A binder for this DUF1893 domain-containing protein from Atopobiaceae faces a chemically mixed surface. Nonpolar side chains lie among charged ones, and loops expose backbone groups that can form hydrogen bonds. Covering the nonpolar parts usually pays, but a polar group stripped of its water needs a new partner at the right distance and angle.

Target sequence: MWSRSMVGTSTPATSDADMARARELLLAGGTTVAAVKGDVVLTSMEKGVRPLMKWVSRGISLEGFSVADKVVGKAPALLYCLLRARAVYAPVMSLPAKKMLEERGIAVSYDVGVNQVLNARRTGQCPVDASVADIDNPEAGLEAIGKCLERLAGTGGPAASHQ

Starting minibinder, 86 residues: METFDELLDRLYDAIADSQFPEQIEILDQIYELVGGRSGLTDEELAALAQAWARLDDRIEDLRDELDEPAEFYRQIDERFRRILFA

Computed backbone of the complex, before any changes:
């Protein structure tokens, strides 16, 4: 009854493979973010949005890249929009980040969604995410994030960190 | 016996205060309590993964200082990953 037929061509799953590789790099440890497109791999051990800020400032494009990041709040999400990432995975992603990414056509996956990413003391929202809470334009977000990082650097040394 | 919530509160405080040996001890107790990812509720996963992200706030301050803080970071990060993803 049902005959053998080629219903459609099987396309390479390079983007699925890229995300699997990015997640593997993140979960193996030693990175805070891993971005993969075929044989091209970008990683960092730097905290928070800092690697993303550097990539933006250097004119790096993540077009076609699958990204795995430890925790994604709205501030990283805005930067992924500027970087033009294809897909972003995080074990924990905030709902505002999810909305920002999806509105810009970036594929989203996460293990758990949260209302907000927390600060170091778990007393309130992450201050970098708070600085962009009402900003939906990624270029405006970049400026606000930069100013926030300057304020945080101006108030803290190792012994006096306040986040 | 401490509950997960009590251990988690202590973990957040230990991270914020850079109490590295205590972080190791607490993470070992959490592992004994829950085993791994399957022993965590979604809310517990979110809280623990966010604690793991807070660890990164400290690495920038310690990267170029001493080998001892870098070794604690490696051990603490390994324990987080064992609980969250094993």
């Amino acid at each position: 009854m049902w005959s053998r037929s080629m219903v459609g061509t099987s396309t390479p799953a390079t983007s699925d493979a890229d995300m699997a590789r990015a997640r593997e790099l993140l979960l193996a440890g030693g990175t805070t973010v891993a971005a993969v497109k075929g044989d091209v791999v970008l990683t960092s051990m730097e905290k928070g949005v800092r690697p993303l800020m550097k990539w933006v400032s250097r004119g790096i494009s993540l077009e076609g890249f699958s990204v795995a990041d430890k925790v994604v709040g709205k501030a990283p999400a805005l930067l992924y929009c500027l970087l033009r990432a294809r897909a972003v995975y995080a074990p924990v992603m905030s709902l505002p980040a999810k909305k920002m990414l999806e509105e810009r056509g970036i594929a989203v996956s996460y293990d758990v969604g949260v209302n907000q990413v927390l600060n170091a003391r778990r007393t309130g929202q992450c201050p970098v995410d708070a600085s962009v809470a009402d900003i939906d334009n990624p270029e405006a977000g970049l400026e606000a994030i930069g100013k926030c990082l300057e304020r945080l650097a101006g108030t803290g040394g190792p012994a006096a960190s306040h986040q | 016996m401490e509950t997960f919530d009590e251990l988690l509160d202590r973990l957040y405080d230990a991270i914020a205060d850079s109490q590295f040996p205590e972080q190791i001890e607490i993470l070992d107790q959490i592992y004994e309590l829950v085993g791994g990812r399957s022993g965590l509720t979604d809310e517990e996963l979110a809280a623990l993964a966010q604690a793991w992200a807070r660890l990164d706030d400290r690495i920038e301050d310690l990267r170029d200082e001493l080998d001892e803080p870098a070794e604690f970071y490696r051990q603490i990060d390994e324990r987080f990953r064992r609980i969250l993803f094993a």

All structures and outcomes here come from computation, and none from measured binding. Each trial makes one or more swaps in the working design, the best binder so far, and is compared with it. Swaps always name binder residues.

## Trial 1: Positions 21 and 49

The model cannot place the starting binder reliably on the target. What happens with p.Pro21Glu in helix 2 and p.Ala49Val in helix 3?

Prediction: The pair scores far above the start and becomes the working design. Val49 rests against target Pro91 and Val92, while Glu21 has no consistent target partner. A larger nonpolar side chain plausibly fills out this patch, though neither swap is tested alone.

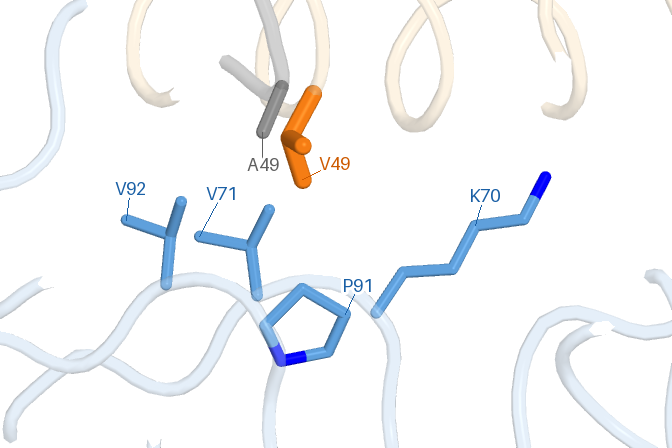
The p.Ala49Val swap, old side chain gray and new orange, with target Lys70, Val71, Pro91 and Val92 in blue. These views use one predicted model apiece and draw its polar contacts as dashes; the text goes by what most predictions agree on, which may be fewer bonds.

## Trial 2: Position 60

Binder Glu60 in helix 3 hydrogen-bonds to the backbone of target Lys47 but lies against the like-charged target Glu46. Does shortening it with p.Glu60Asp help?

Prediction: The swap is computed to be unfavorable and is dropped. Asp60 only grazes target residues 45 to 47, and binder Asp13 loses its salt bridge to target Arg121. Aspartate probably lacks the reach for the backbone bond.

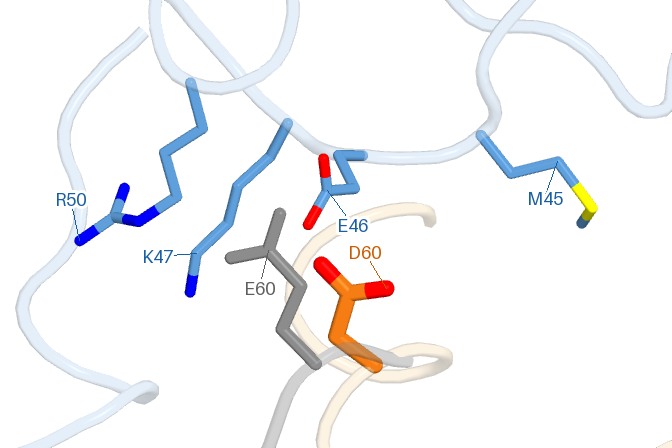
The p.Glu60Asp swap beside target Met45, Glu46, Lys47 and Arg50.

## Trial 3: Position 50

Binder Gln50 in helix 3 touches target Val71 and hydrogen-bonds to the backbone of target Leu118. Would p.Gln50Met suit these nonpolar neighbors?

Prediction: It scores below the working design, so Gln50 stays. Met50 contacts target Val117 and Leu118, but that packing apparently cannot replace the amide's hydrogen bond.

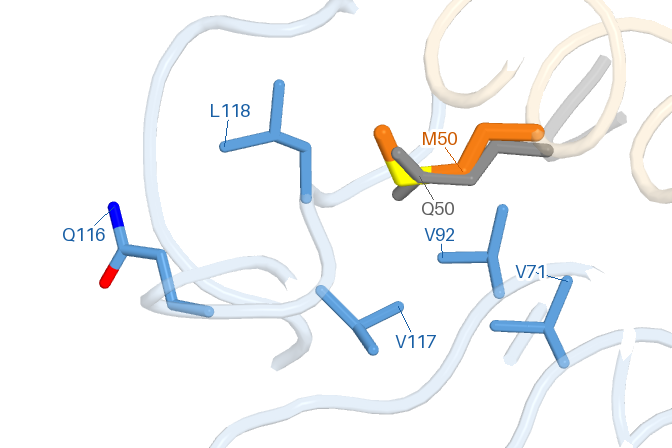
The p.Gln50Met swap among target Val71, Val92, Val117 and Leu118.

## Trial 4: Positions 60 and 73

Binder Tyr73 in helix 4 leans on target Met45, while binder Glu60 reaches target Glu46 and Lys47. What follows from p.Glu60Asp with p.Tyr73Asn?

Prediction: The pair is predicted to be severely damaging and is discarded. No reliable pose remains. Since Asp60 alone costs less, losing the aromatic ring probably adds to the harm.

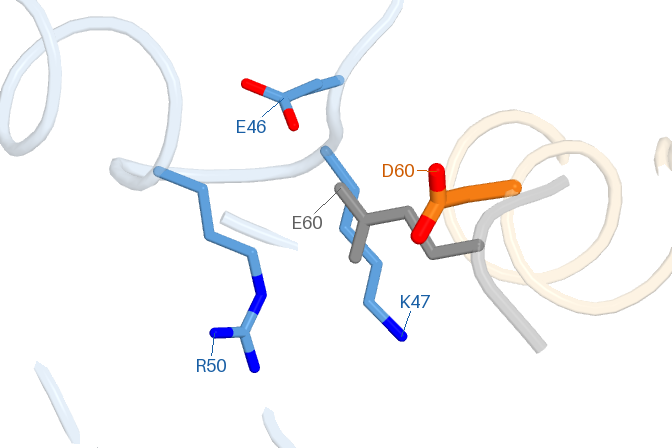
The p.Glu60Asp swap near target Glu46, Lys47 and Arg50.

## Trial 5: Positions 13, 16, 56 and 60

In binder helix 1, Asp13 pairs with target Arg121, which Ala16 skims. In helix 3, Asp56 touches target Thr32 and pairs with target Lys70, and Glu60 adjoins target Glu46. How do p.Asp13Leu, p.Ala16Lys, p.Asp56Ser and p.Glu60Arg fare together?

Prediction: This variant is less likely to bind, by the model, and is set aside. Leu13 and Lys16 find no steady partners, Ser56 hydrogen-bonds to target Lys70, and Arg60 lies against target Met45 and Glu46. The lost salt bridges may outweigh any relief from repulsion.

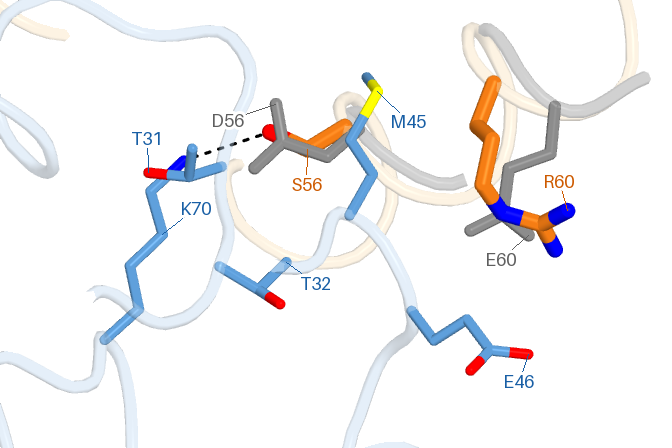
The p.Glu60Arg and p.Asp56Ser swaps near target Thr32, Met45, Glu46 and Lys70, with the old binder overlaid on the new pose.

## Trial 6: Position 57

Binder Asp57 in helix 3 sits against target Lys47. What does reversing its charge with p.Asp57Lys do?

Prediction: The swap is predicted to be advantageous and joins the working design. Lys57 lies against target Met45. Elsewhere, binder Asp5 pairs with target Arg122, binder Tyr12 meets target Arg121, and binder Gln50 reaches target Val92, although helix 4 loses some packing. The benefit may come from this wider resettling more than from the charge itself.

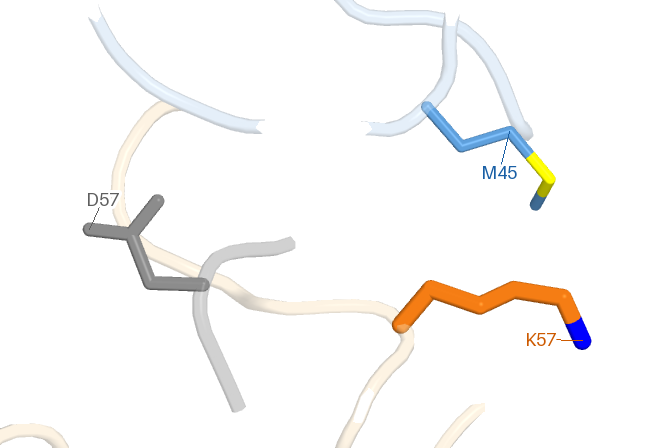
The p.Asp57Lys swap beside target Met45, with the old binder overlaid on the new pose.

## Trial 7: Positions 13 and 54

Binder Asp13 pairs with target Arg121. Binder Arg54 in helix 3 hydrogen-bonds to the target backbone at Leu118 and Asn119 and touches target Ala120. What comes of p.Asp13Glu with p.Arg54Phe?

Prediction: The variant scores far below the working design and is dropped. It has no dependable pose to inspect. A rigid ring may fit this target loop poorly, but either swap could contribute.

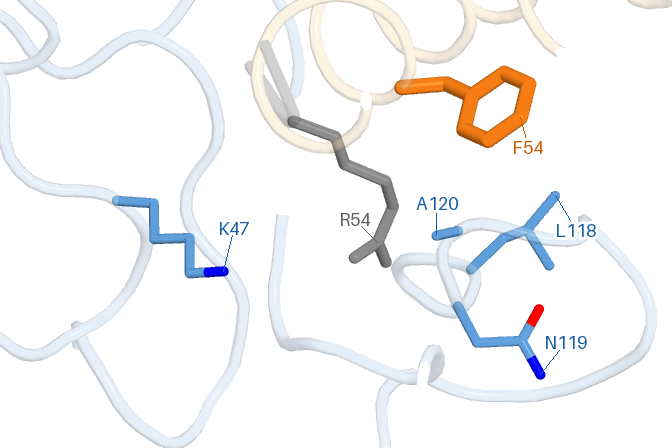
The p.Arg54Phe swap near target Lys47, Leu118, Asn119 and Ala120.

## Trial 8: Position 13

How does p.Asp13Glu fare alone, lengthening the acid that pairs with target Arg121?

Prediction: It is computed to be unfavorable, and Asp13 stays. Glu13 hardly reaches target Arg121, and binder Tyr12 loses that contact too. The salt bridge seems to depend on geometry as well as charge. This milder loss suggests that Phe54 adds harm in trial 7.

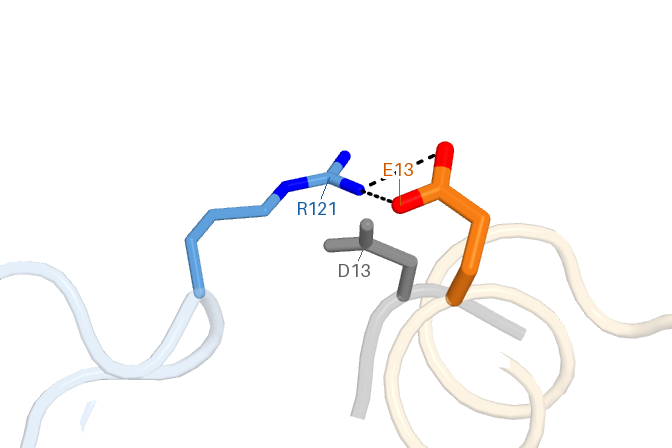
The p.Asp13Glu swap beside target Arg121.

## Trial 9: Positions 50 and 54

Binder Gln50 and Arg54 both hydrogen-bond to the backbone of target Leu118. Can the similar side chains of p.Gln50Glu and p.Arg54Lys stand in?

Prediction: Binding becomes much less likely, by the model, and neither is kept. Both new residues still bond to that backbone, but Glu50 retains packing only with target Val117, and binder Asp5 and Tyr12 lose their arginine partners. A charge among nonpolar residues may be costly.

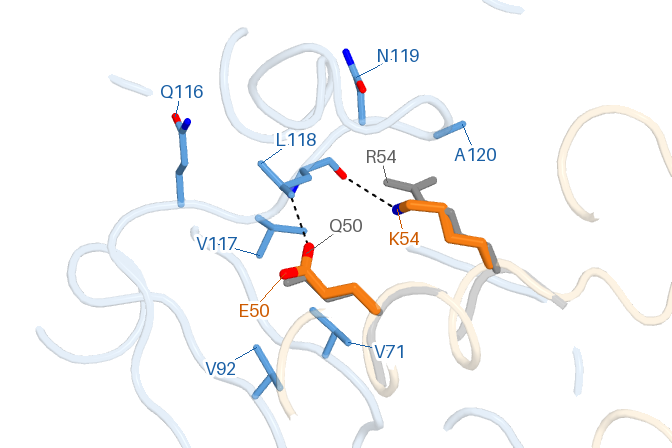
The p.Arg54Lys and p.Gln50Glu swaps with target Val71, Val92 and residues 116 to 120.

## Trial 10: Positions 13, 16, 53 and 57

Binder Asp13 and Ala16 contact target Arg121. In helix 3, Ala53 touches target Lys70 and Lys57 touches target Met45. What is the effect of p.Asp13Glu, p.Ala16Tyr, p.Ala53Leu and p.Lys57Asn?

Prediction: The set is computed to be highly unfavorable and is discarded. The model finds no convincing placement. Enlarging both alanines could crowd the interface, though the swaps cannot be separated here.

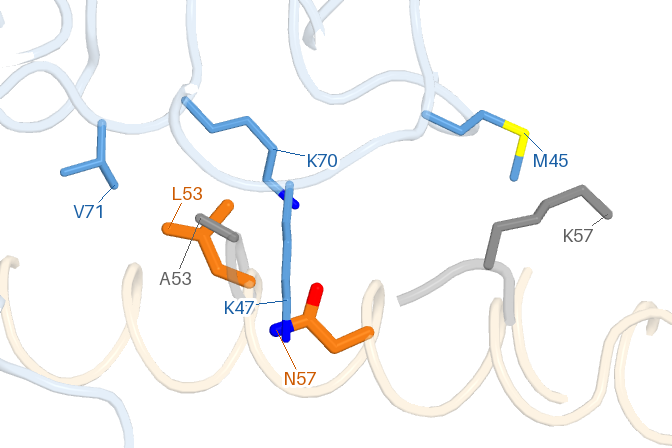
The p.Ala53Leu and p.Lys57Asn swaps near target Met45, Lys47, Lys70 and Val71.

## Trial 11: Positions 42 and 85

Binder Asp42 in helix 3 touches target Val112, and Phe85 in the binder's terminal loop touches target Leu27. How do p.Asp42Asn and p.Phe85Tyr fare?

Prediction: They score far below the working design and are dropped. The pose becomes uncertain, and the earlier contacts do not explain why such modest changes cost so much.

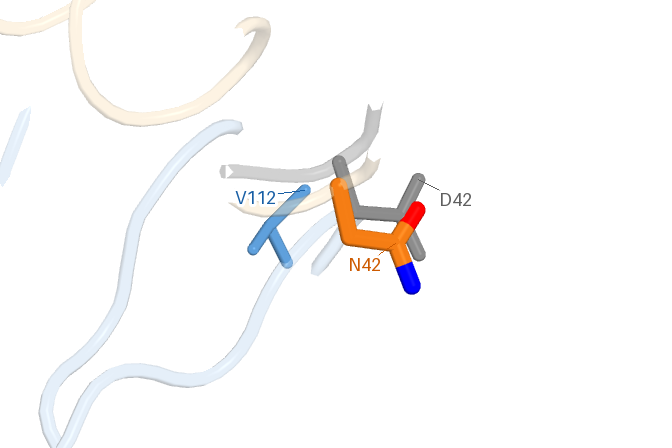
The p.Asp42Asn swap beside target Val112.

## Trial 12: Positions 13 and 50

Binder Asp13 pairs with target Arg121, and binder Gln50 nestles among target Val71, Val92, Val117 and Leu118. What happens with p.Asp13Leu and p.Gln50Lys?

Prediction: The combination is predicted to be very damaging and is not kept. No trustworthy pose emerges. Removing a salt bridge and putting a charge in nonpolar surroundings are both plausible causes.

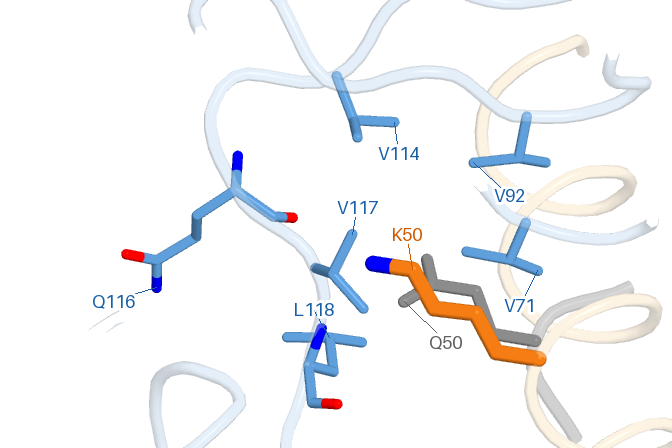
The p.Gln50Lys swap near target Val71, Val92, Val117 and Leu118, with the variant overlaid on the earlier pose.

## Trial 13: Position 53

Binder Ala53 meets target Lys70 with just a methyl side chain. What does p.Ala53Leu do by itself?

Prediction: By the model, this variant is far less likely to bind, so Ala53 stays. The binder has no reliable placement, suggesting that leucine is too bulky where helix 3 approaches the target. This swap could suffice to explain trial 10.

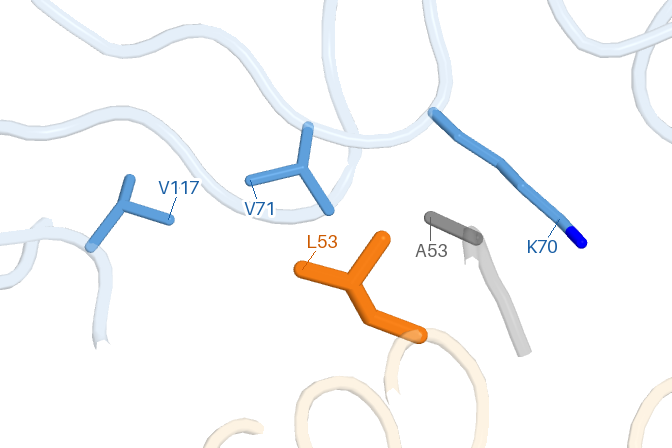
The p.Ala53Leu swap near target Lys70, Val71 and Val117.

## Trial 14: Position 50

Binder Gln50 bonds to the backbone of target Leu118 amid target valines. How does p.Gln50Glu, nearly identical in shape, fare alone?

Prediction: It scores far below the working design and is dropped. The model cannot settle on a pose. Charged glutamate lacks glutamine's hydrogen-bond donor and is harder to remove from water, which probably matters here. Trial 9 therefore need not reflect any fault in Lys54.

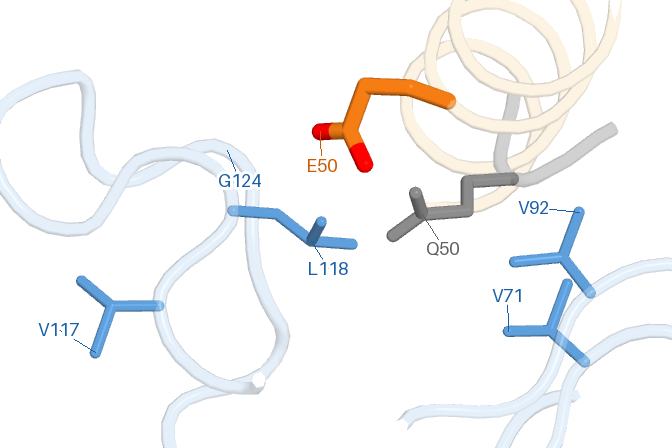
The p.Gln50Glu swap among target Val71, Val92, Val117 and Leu118.

## Trial 15: Position 81

Binder Arg81 in helix 4 only brushes target Leu27, Ala28 and Gly29. Does p.Arg81Lys make a difference?

Prediction: The swap is computed to be favorable and enters the working design. Lys81 hydrogen-bonds to the backbone of target Leu27. Binder Tyr12 also gains contact with target Leu118, and binder Lys57 with target Gly30. Lysine's compact amine may be better placed to meet a carbonyl at this target helix's end.

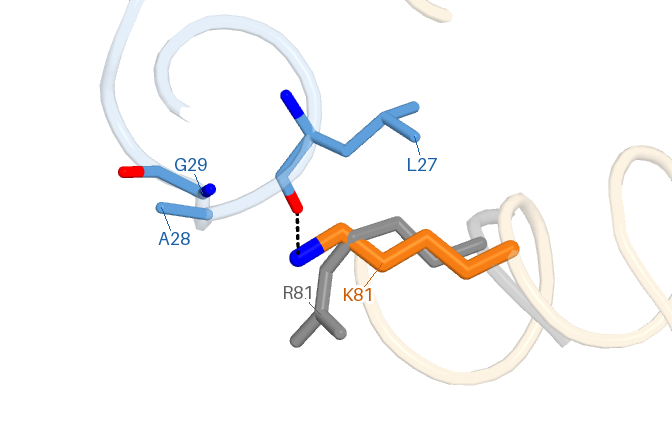
The p.Arg81Lys swap beside target Leu27, Ala28 and Gly29.

## Trial 16: Position 50

Binder Gln50 still touches target Val71, Val92, Val117 and Leu118, bonding to the last one's backbone. With binder Lys57 and Lys81 in place, what does p.Gln50Met do?

Prediction: Here it is predicted to be strongly damaging, and Gln50 remains. Met50 touches the same residues without the hydrogen bond. Binder Leu45 loses target Val112, and binder Tyr73 loses target Gly30. The amide's bond likely helps align the whole binder.

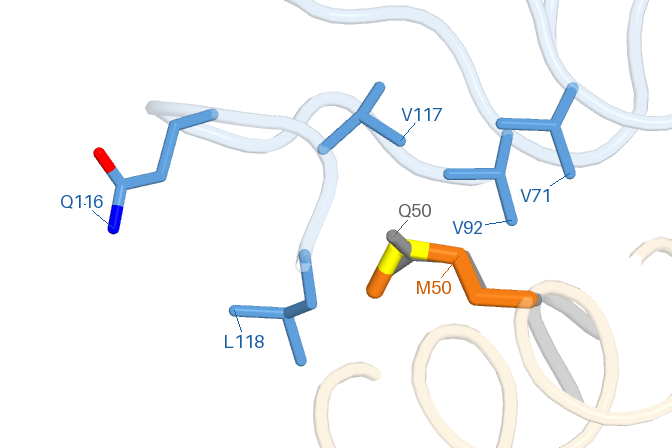
The p.Gln50Met swap with target Val71, Val92, Val117 and Leu118.

## Trial 17: Positions 9, 17, 42 and 81

In binder helix 1, Asp9 pairs with target Arg122 and Asp17 with target Arg121. Binder Asp42 touches target Val112, and binder Lys81 bonds to target Leu27. What follows from p.Asp9Tyr, p.Asp17Asn, p.Asp42Tyr and p.Lys81Tyr?

Prediction: The set scores far below the working design and is discarded. No credible pose remains. Removing the acids that face the target arginines may contribute, but no single swap can be blamed.

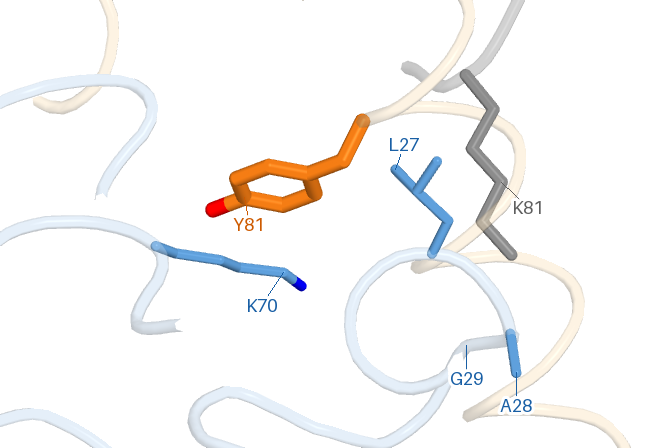
The p.Lys81Tyr swap near target Leu27, Ala28, Gly29 and Lys70, with the variant overlaid on the earlier pose.

## Trial 18: Positions 18, 45, 54 and 57

Binder Ser18, in a loop, has no steady target partner. In helix 3, Leu45 touches target Val112, Arg54 meets target Leu118 and Ala120, and Lys57 touches target Gly30 and Met45. How do p.Ser18Asp, p.Leu45Tyr, p.Arg54Leu and p.Lys57Asp fare?

Prediction: The variant is more likely to bind, by the model, and all four swaps are kept. Asp18 finds no steady partner. Tyr45 spans target Pro91, Asp111 and Val112, hydrogen-bonding to the aspartate. Leu54 rests against target Lys47 and Ala120. Asp57 pairs with target Arg50 and bonds to the target backbone at Lys47 and, through its own backbone, at Met45.

Credit cannot be divided. Still, the return of aspartate suggests that the preference at position 57 depends on its neighbors.

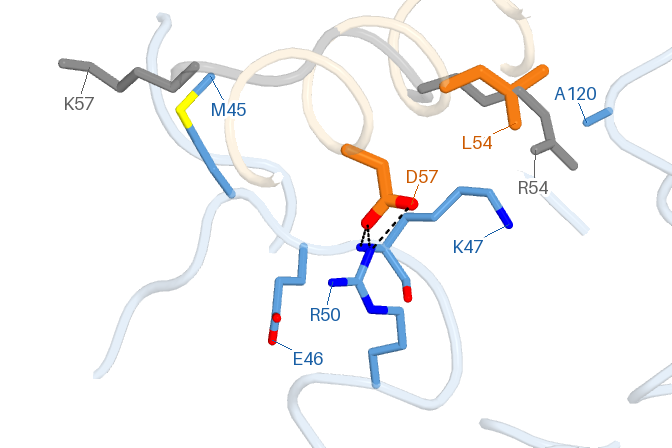
The p.Lys57Asp and p.Arg54Leu swaps near target Met45, Lys47, Arg50 and Ala120, with the old binder overlaid on the new pose.

## What the predictions favor

The design from trial 18 is the best overall, scoring far above the start with a confidently modelled interface. It carries p.Ser18Asp, p.Pro21Glu, p.Leu45Tyr, p.Ala49Val, p.Arg54Leu and p.Arg81Lys.

Final sequence: METFDELLDRLYDAIADDQFEEQIEILDQIYELVGGRSGLTDEEYAALVQAWALLDDRIEDLRDELDEPAEFYRQIDERFKRILFA

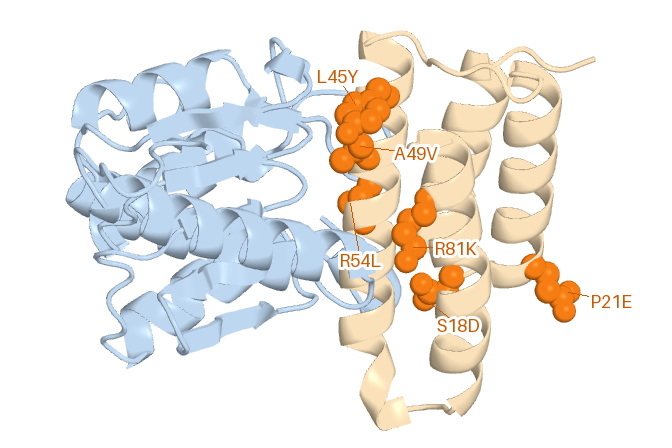
The final complex, target pale blue and binder pale orange, with side chains that differ from the start as orange spheres.

The predictions favor an interface centered on binder helix 3: nonpolar Val49 against target Pro91 and Val92, a neutral amide at 50 for the backbone of target Leu118, and a small alanine at 53 against target Lys70. Binder Tyr45, Leu54 and Asp57 are supported only as part of a group.

Around this center, they favor acids facing the target's positive charges. Binder Asp9 meets target Arg122, Asp13 and Asp17 meet target Arg121, Asp56 meets target Lys70, and Asp57 and Asp61 meet target Arg50. Binder helix 4 adds an aromatic Tyr73 against target Gly30 and Met45, and Lys81 for the backbone of target Leu27 and Ala28.

They disfavor methionine or a charge at binder position 50, leucine's bulk at 53, a longer acid at 13 and a shorter one at 60. On this surface, reach and hydrogen-bond geometry appear to matter even when the charge stays the same.